The target is a NADAR domain-containing protein from Pedobacter.

Target sequence: MNNNHKKALIEKYRKKEKIKFLFFWGHQPSRDGSASVSCFSQWWVAHFEYEGKVYPSAEHWMMVKKAELFGDVAIAERILNAKSPAEAKKLGRLVERFDPEVWDAQKFDLVVAGNYQKFSQHQELKDFLLQTNKRVLVEASPVDPIWGIGLAADDSKAENPLLWEGENLLGFALMEVRERLNSISDETIMSSQITSRNEPSLRAPECNKKTIDLDE

Starting minibinder: MSDKEYEQQLEFLDDKMDYLEDVIYELVTSGADKEIRKKYIDAFKFIKRAFLQVLKQYRKQKQ

Backbone model:
């Protein structure tokens, strides 16, 4: 079962359950350098390591895994060495022996796996993702009907998933990553309880202080 | 058309899509009129269709 998040969301919407949304689109950092929803973009540069390879962004990961899925070793190596997410995306469109049905069946899980590594290996990003709690994460791109909803955030249809013009696969993938990171955090808390959040007193004051300074 | 020529054509169309996406991003985040946004979104979609058609031919040639 690749992705039933949209169906479940539509059921909540039809039952008139309260739904809180968080819209994101783009990879521009905040002006004060603090974490923002831009870190949810596949194009956000955050190096992460997996099985001996370093991926500069979730886009590099996705395109390398696409090339590997179809046995295109040459393109996979070029993508891993791409200087930007834009270059990685362009190379990924040139993968040989590409089969869209096979890719469509695998792409969601591959994007979940990459974002899991990205958010687990950068504490600031992990904390930001976990702070979104239970919000439905929505990529409000008017030009991406696959990973986003095909609508901008200020579109009147953006808070009605029945009217979305896209699948929001990136939003749902990030929600799955959030769930997995929460489950691990809960297990760590249960086994090593004392050192966790309240180590937050060490982090929370520092975080607030830095945020206040950056907002200046 | 040679592989190199296809790749150059694909790169050209990719560059046009990247440009249009950047413009659309600026229009959305600045709150620009929705009719102006729609013109650029429609242009992006047209270029995307052209790109996908060229990509389909490129993939056929490589089979």
């Amino acid at each position: 079962m690749n992705n039933n998040h949209k169906k479940a969301l539509i059921e909540k919407y039809r039952k008139k359950e309260k739904i809180k949304f968080l819209f994101f689109w783009g990879h521009q950092p905040s002006r004060d350098g603090s974490a923002s929803v831009s870190c949810f973009s596949q194009w956000w540069v955050a190096h992460f390591e997996y099985e001996g390879k370093v991926y500069p962004s979730a886009e590099h990961w996705m395109m390398v895994k696409k090339a590997e899925l179809f046995g295109d070793v040459a393109i996979a190596e070029r993508i891993l060495n791409a200087k930007s997410p834009a270059e990685a995306k362009k190379l990924g469109r040139l993968v040989e022996r590409f089969d869209p049905e096979v890719w469509d069946a695998q792409k969601f899980d591959l994007v979940v796996a990459g974002n899991y590594q990205k958010f687990s290996q950068h504490q600031e990003l992990k904390d930001f993702l976990l702070q979104t709690n239970k919000r439905v994460l929505v990529e409000a791109s008017p030009v991406d009907p696959i990973w986003g909803i095909g609508l901008a955030a200020d579109d009147s249809k953006a808070e009605n998933p029945l009217l979305w013009e896209g699948e929001n696969l990136l939003g749902f993938a990030l929600m799955e990553v959030r769930e997995r990171l929460n489950s691990i955090s809960d297990e760590t808390i249960m086994s090593s309880q004392i050192t966790s959040r309240n180590e937050p007193s060490l982090r929370a004051p520092e975080c607030n202080k830095k945020t206040i300074d950056l907002d200046e | 058309m040679s592989d190199k020529e296809y790749e150059q054509q694909l790169e050209f169309l990719d560059d046009k899509m990247d440009y249009l996406e950047d413009v659309i991003y600026e229009l959305v985040t600045s709150g620009a009129d929705k009719e102006i946004r729609k013109k650029y979104i429609d242009a992006f979609k047209f270029i995307k269709r052209a790109f996908l058609q060229v990509l389909k031919q490129y993939r056929k040639q490589k089979q």

Every structure and every effect on binding described here is a computer prediction, not a measurement.

The first trial makes two mutations in the binder's first helix, E11D and I24V, and is favored by the calculation. E11 had no lasting partner, whereas the shorter D11 forms a salt bridge with the target's R93. V24, like the isoleucine before it, only grazes the target's W25, P142 and V143. The new charge pair may explain the gain, though the mutations are not tested apart. Both are carried forward.

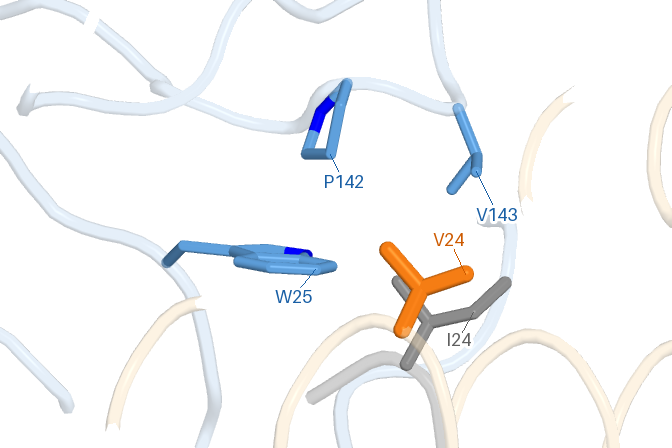
I24V beside the target's W25, P142 and V143, with the old side chain in gray, the new one in orange and target residues in blue. These views use one predicted model apiece and draw its polar contacts as dashes; the discussion ignores those that don't recur across predictions.

Trial 2 puts K48W, L55E and R59H into the second helix, and predicted affinity is lower. W48 lies against the target's P145 but gives up lysine's salt bridge to E216. H59 still touches the target's F98 but loses the bridge to D215, and E55 drops leucine's faint contacts. The new aromatic contact apparently does not repay the lost charge pairs.

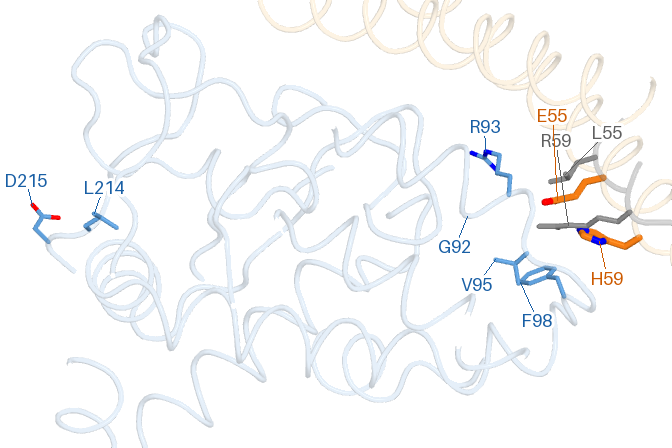
R59H and L55E with the target's G92, R93, V95, F98, L214 and D215.

With L10G, D11E and Q53K, trial 3 scores above the best design so far. None of the new residues holds on to the target, and restoring E11 removes its bridge to R93. The gains appear elsewhere: the binder's Y6 settles against the target's L94, and its D18 pairs with K90. Removing the leucine may let the helix sit differently, but that is only an inference. This design becomes the base for what follows.

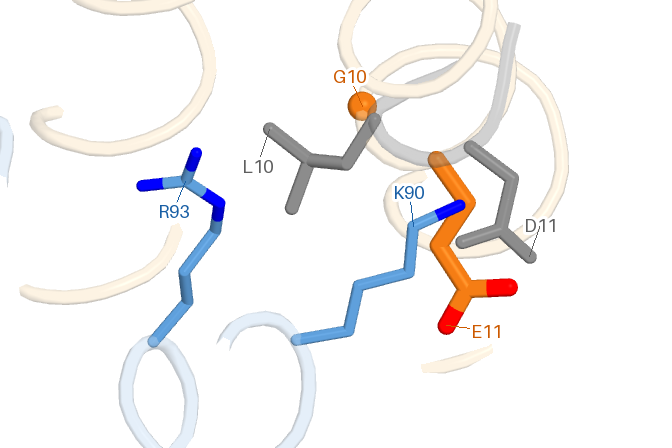
D11E and L10G near the target's K90 and R93.

Trial 4 combines E11K, D14N and F44H, and the modelled interface deteriorates sharply. The binder's D14 formed salt bridges with the target's K89 and R93. Neutral N14 touches K90 and hydrogen-bonds to R93, but cannot offset their charge. K11 adds a positive charge near this basic patch, while H44 puts a more polar ring against the target's V143. Any of these could contribute.

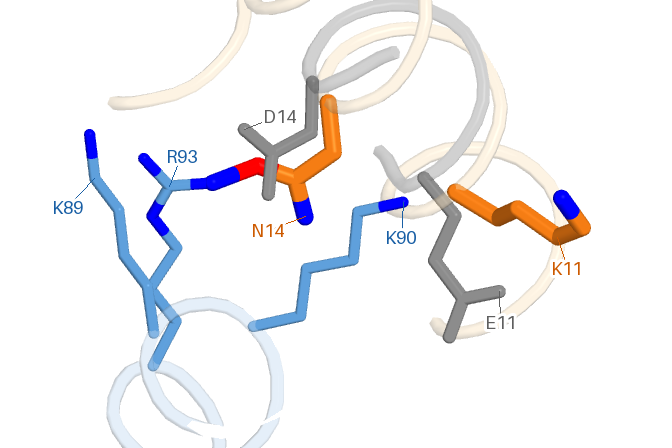
D14N and E11K facing the target's K89, K90 and R93.

D15Q and F44Q, in trial 5, are strongly disfavored by the calculation. Q15 loses aspartate's bridge to the target's K90, and the binder's D14 and D18 lose their links to K89 and K90, respectively. Q44 still reaches the target's V143, but a polar amide is probably a poorer match for valine than a phenyl ring.

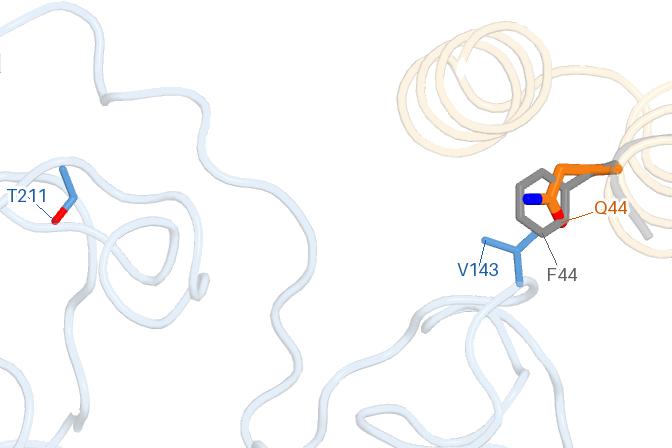
F44Q beside the target's V143 and T211.

Trial 6 pairs D14N with K62R and scores below the best design so far. R62 gains a salt bridge to the target's E96, where lysine had no regular partner. But N14 again trades salt bridges for a hydrogen bond to R93, and the binder's D18 lets go of the target's K89 and K90. A charge pair at the binder's far end seems too little compensation.

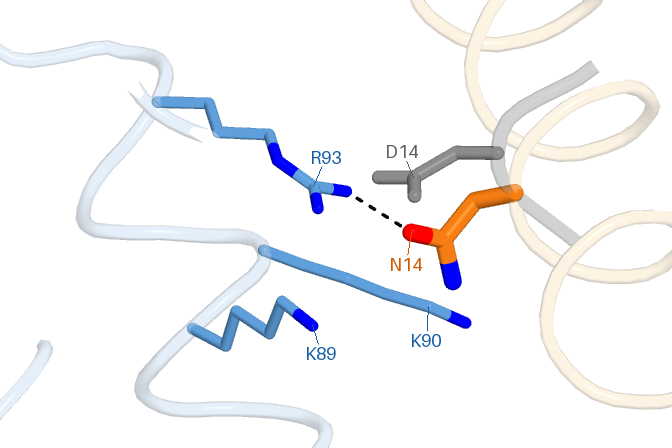
D14N with the target's K89, K90 and R93.

For D14N, M17I and R37Q in trial 7, predicted affinity is much lower. Besides the lost bridges at position 14, Q37 cannot keep arginine's bridge to the target's D154, although the binder's K34 takes over. Neither residue at position 17 makes a sustained contact. The whole binder shifts, pulling Y6 off the target's L94 and V28 off A152, so the cause is hard to localize.

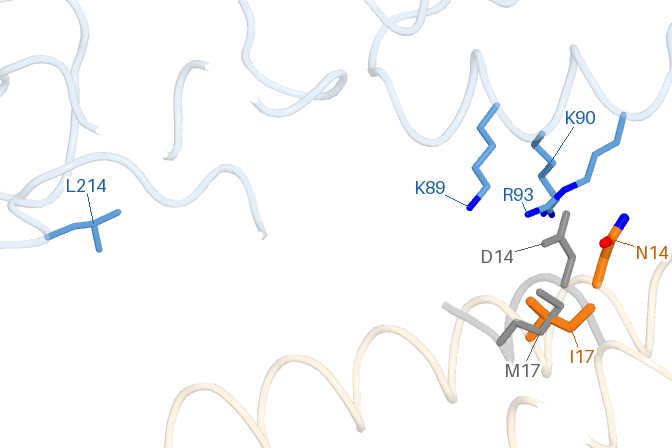
D14N and M17I with the target's K89, K90, R93 and L214.

Trial 8 brings G10I, D14N and R49K, and the calculation disfavors it. Positions 10 and 49 stay clear of the target before and after. N14 offers R93 a hydrogen bond in place of a charge, while the binder's D18 parts from the target's K90 and Y6 from L94. A weakened acidic patch is again a plausible cause.

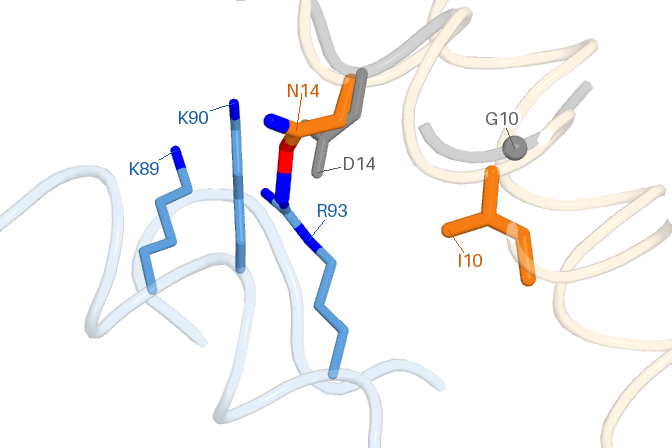
D14N and G10I near the target's K89, K90 and R93.

In trial 9, R37Q and D42N leave predicted affinity about the same. Position 42 engages nothing in either form. Q37 gives up the bridge to the target's D154, but the binder's K34, a helical turn away, forms its own, which may cushion the loss. The binder's V28 slips off the target's A152. Neither mutation is kept.

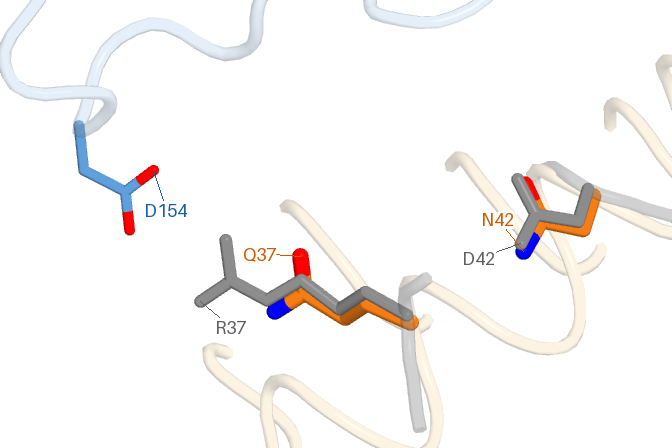
R37Q and D42N with the target's D154.

The modelled interface deteriorates in trial 10, with G10I and M17I. I10 merely brushes the target's R93, and I17, like methionine, finds no firm partner. Meanwhile the binder's Y6 leaves the target's L94, and D14 loses K89. The branched side chains may disturb how the helix sits, since their own contacts explain little.

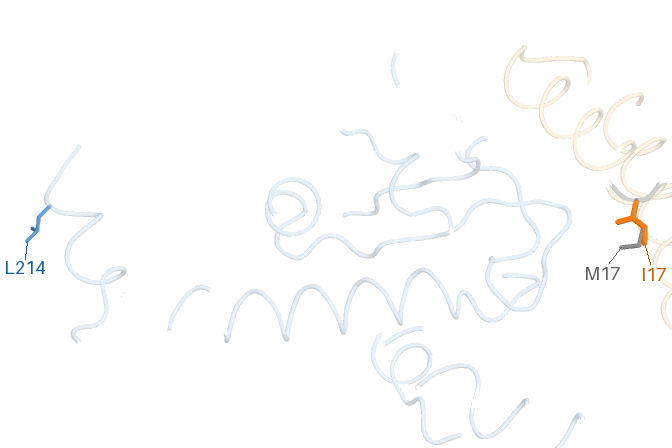
M17I near the target's L214.

Trial 11 tests D14N, M17I and I41V, and scores far below the best design so far. V41 preserves isoleucine's contact with the target's P142 and also reaches V143, and I17 remains unengaged. The visible damage is along the first helix: N14 forms no salt bridges, D18 loses the target's K89 and K90, and Y6 loses L94.

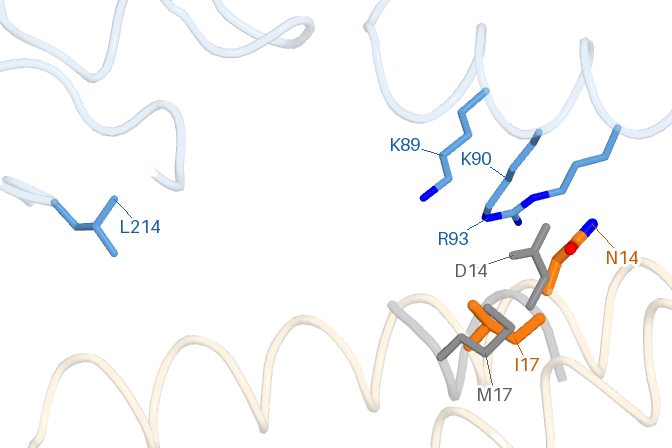
D14N and M17I alongside the target's K89, K90, R93 and L214.

Trial 12 uses just D14N and I41V, and predicted affinity is lower. V41 still rests on the target's P142, but the bridges from binder positions 14 and 18 to K89, K90 and R93 disappear. The drop is smaller than in the previous trial, suggesting that M17I adds a cost in this setting, perhaps because isoleucine suits a helix less well than methionine.

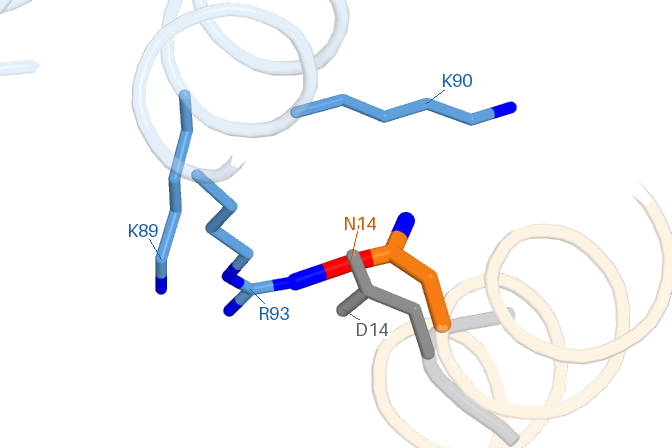
D14N opposite the target's K89, K90 and R93.

K34M and R37Q make up trial 13, which is disfavored by the calculation. Q37 loses the bridge to the target's D154, and uncharged M34, which only skims that residue, cannot step in as lysine did in trial 9. Together the two trials suggest that D154 wants a positive partner, which either position can supply.

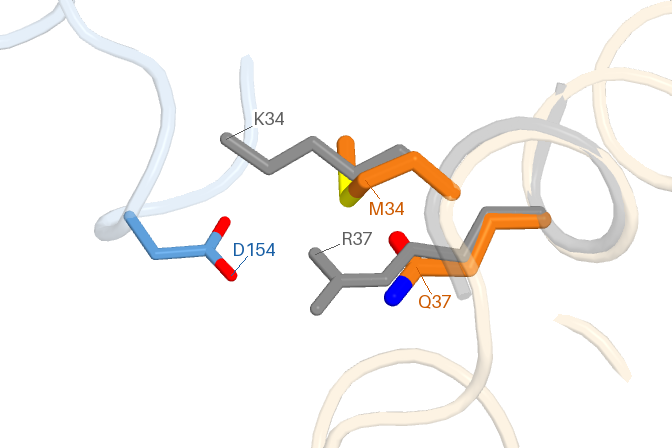
R37Q and K34M around the target's D154.

With E21K and F51K in trial 14, the modelled interface deteriorates badly. E21 lay against the target's V143 and hydrogen-bonded to T211. K21 keeps the V143 contact but loses the hydrogen bond and brings its charge close to the target's K89. K51 replaces a ring resting on the target's R93 with another like charge. The binder moves and several contacts break, as might be expected from repulsion.

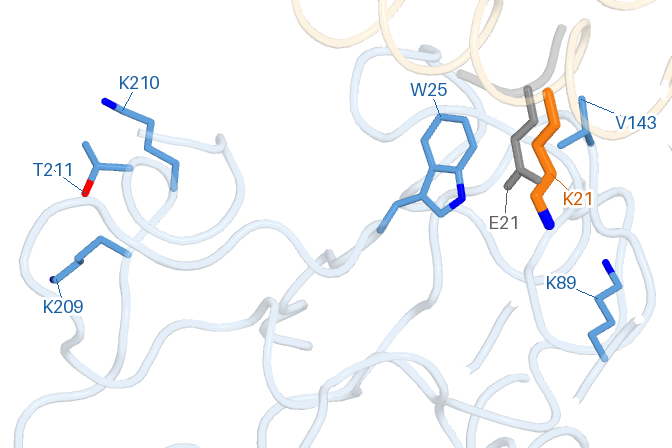
E21K among the target's W25, K89, V143, K209, K210 and T211.

Trial 15 joins D14N, K34M and R49K, and predicted affinity is far lower. N14 retains only a hydrogen bond to the target's R93, and the binder's D18 again loses K89 and K90. M34 swaps a glancing contact with the target's D154 for one with D155, and position 49 stays out of reach. The contacts do not explain why this drop exceeds that in trial 12.

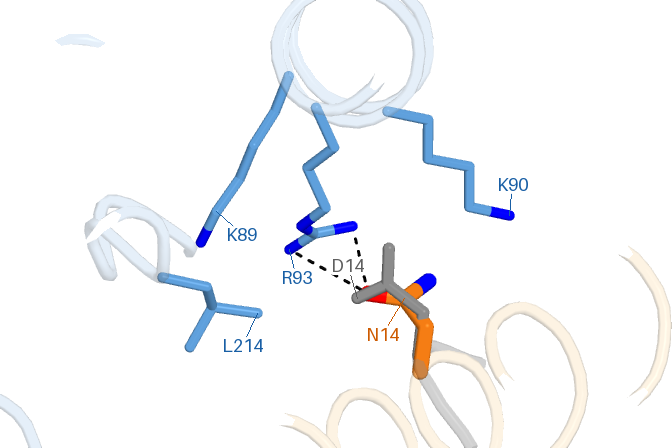
D14N with the target's K89, K90, R93 and L214.

D14S and K16L, in trial 16, score below the best design so far. Position 16 has no stable contact either way. Serine, like asparagine, hydrogen-bonds to the target's R93 without replacing the salt bridges, and the binder's D18 loses K90. With both neutral substitutes appearing only in designs that score lower, the negative charge looks like what matters at position 14.

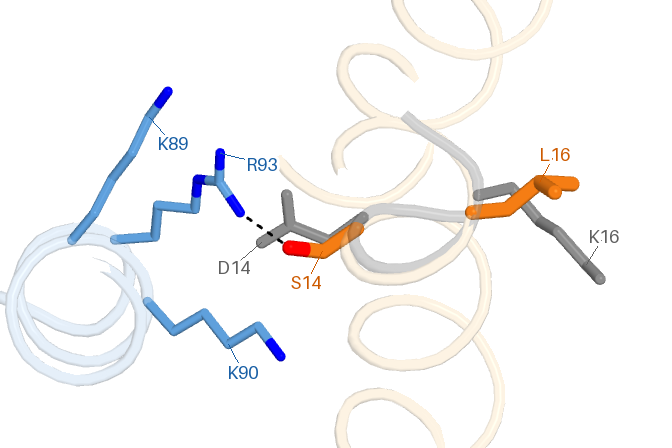
D14S and K16L near the target's K89, K90 and R93.

Trial 17 lengthens two acids, D18E and D22E, and the calculation is essentially indifferent. E18 keeps the bridge to the target's K90 but loses K89 and K209. E22 no longer pairs with K209, and the binder's D14 also loses K89. Keeping the overall negative charge may matter more here than keeping each pairing. Neither mutation is adopted.

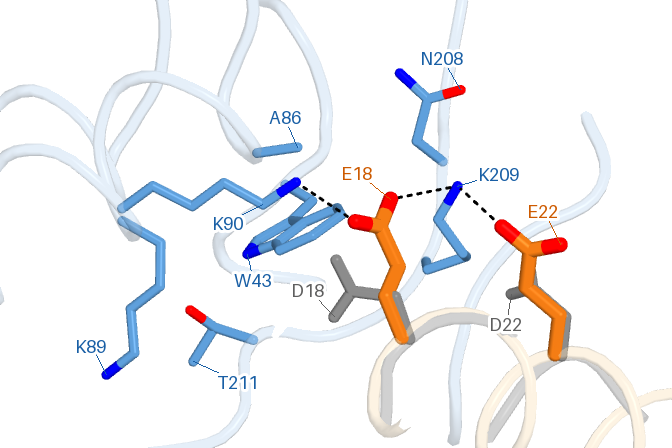
D18E and D22E with the target's W43, A86, K89, K90, N208, K209 and T211.

The best design overall comes from trial 3. It carries L10G, I24V and Q53K, and scores above the start with a confidently predicted interface.

Final sequence: MSDKEYEQQGEFLDDKMDYLEDVVYELVTSGADKEIRKKYIDAFKFIKRAFLKVLKQYRKQKQ

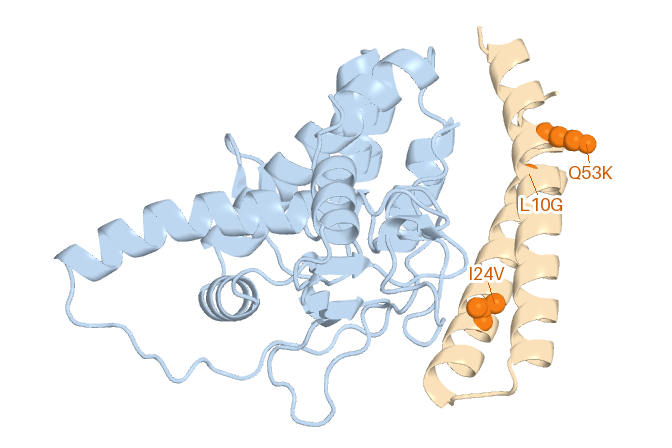
The final complex, with the target in pale blue, the binder in pale orange and side chains that differ from the start as orange spheres.

Above all, the predictions favor an acidic first helix facing the target's K89, K90 and R93. Aspartates at binder positions 14, 15 and 18 supply that charge, with E21 hydrogen-bonding to the target's T211 and D22 pairing with K209. Glutamate is tolerated at 18 and 22. Elsewhere, the target's D154 appears to want a basic partner at binder position 37 or 34.

The favored design also sets hydrophobic and aromatic side chains against the target: Y6 and Y58 on L94, Y25 and V28 on W25, I41 on P142, F44 on V143 and F51 on R93. Although most mutations were tested in groups, the predictions argue against neutralizing positions 14 or 15, placing lysine at 21 or 51, making 44 polar, or putting isoleucine at 10 and 17.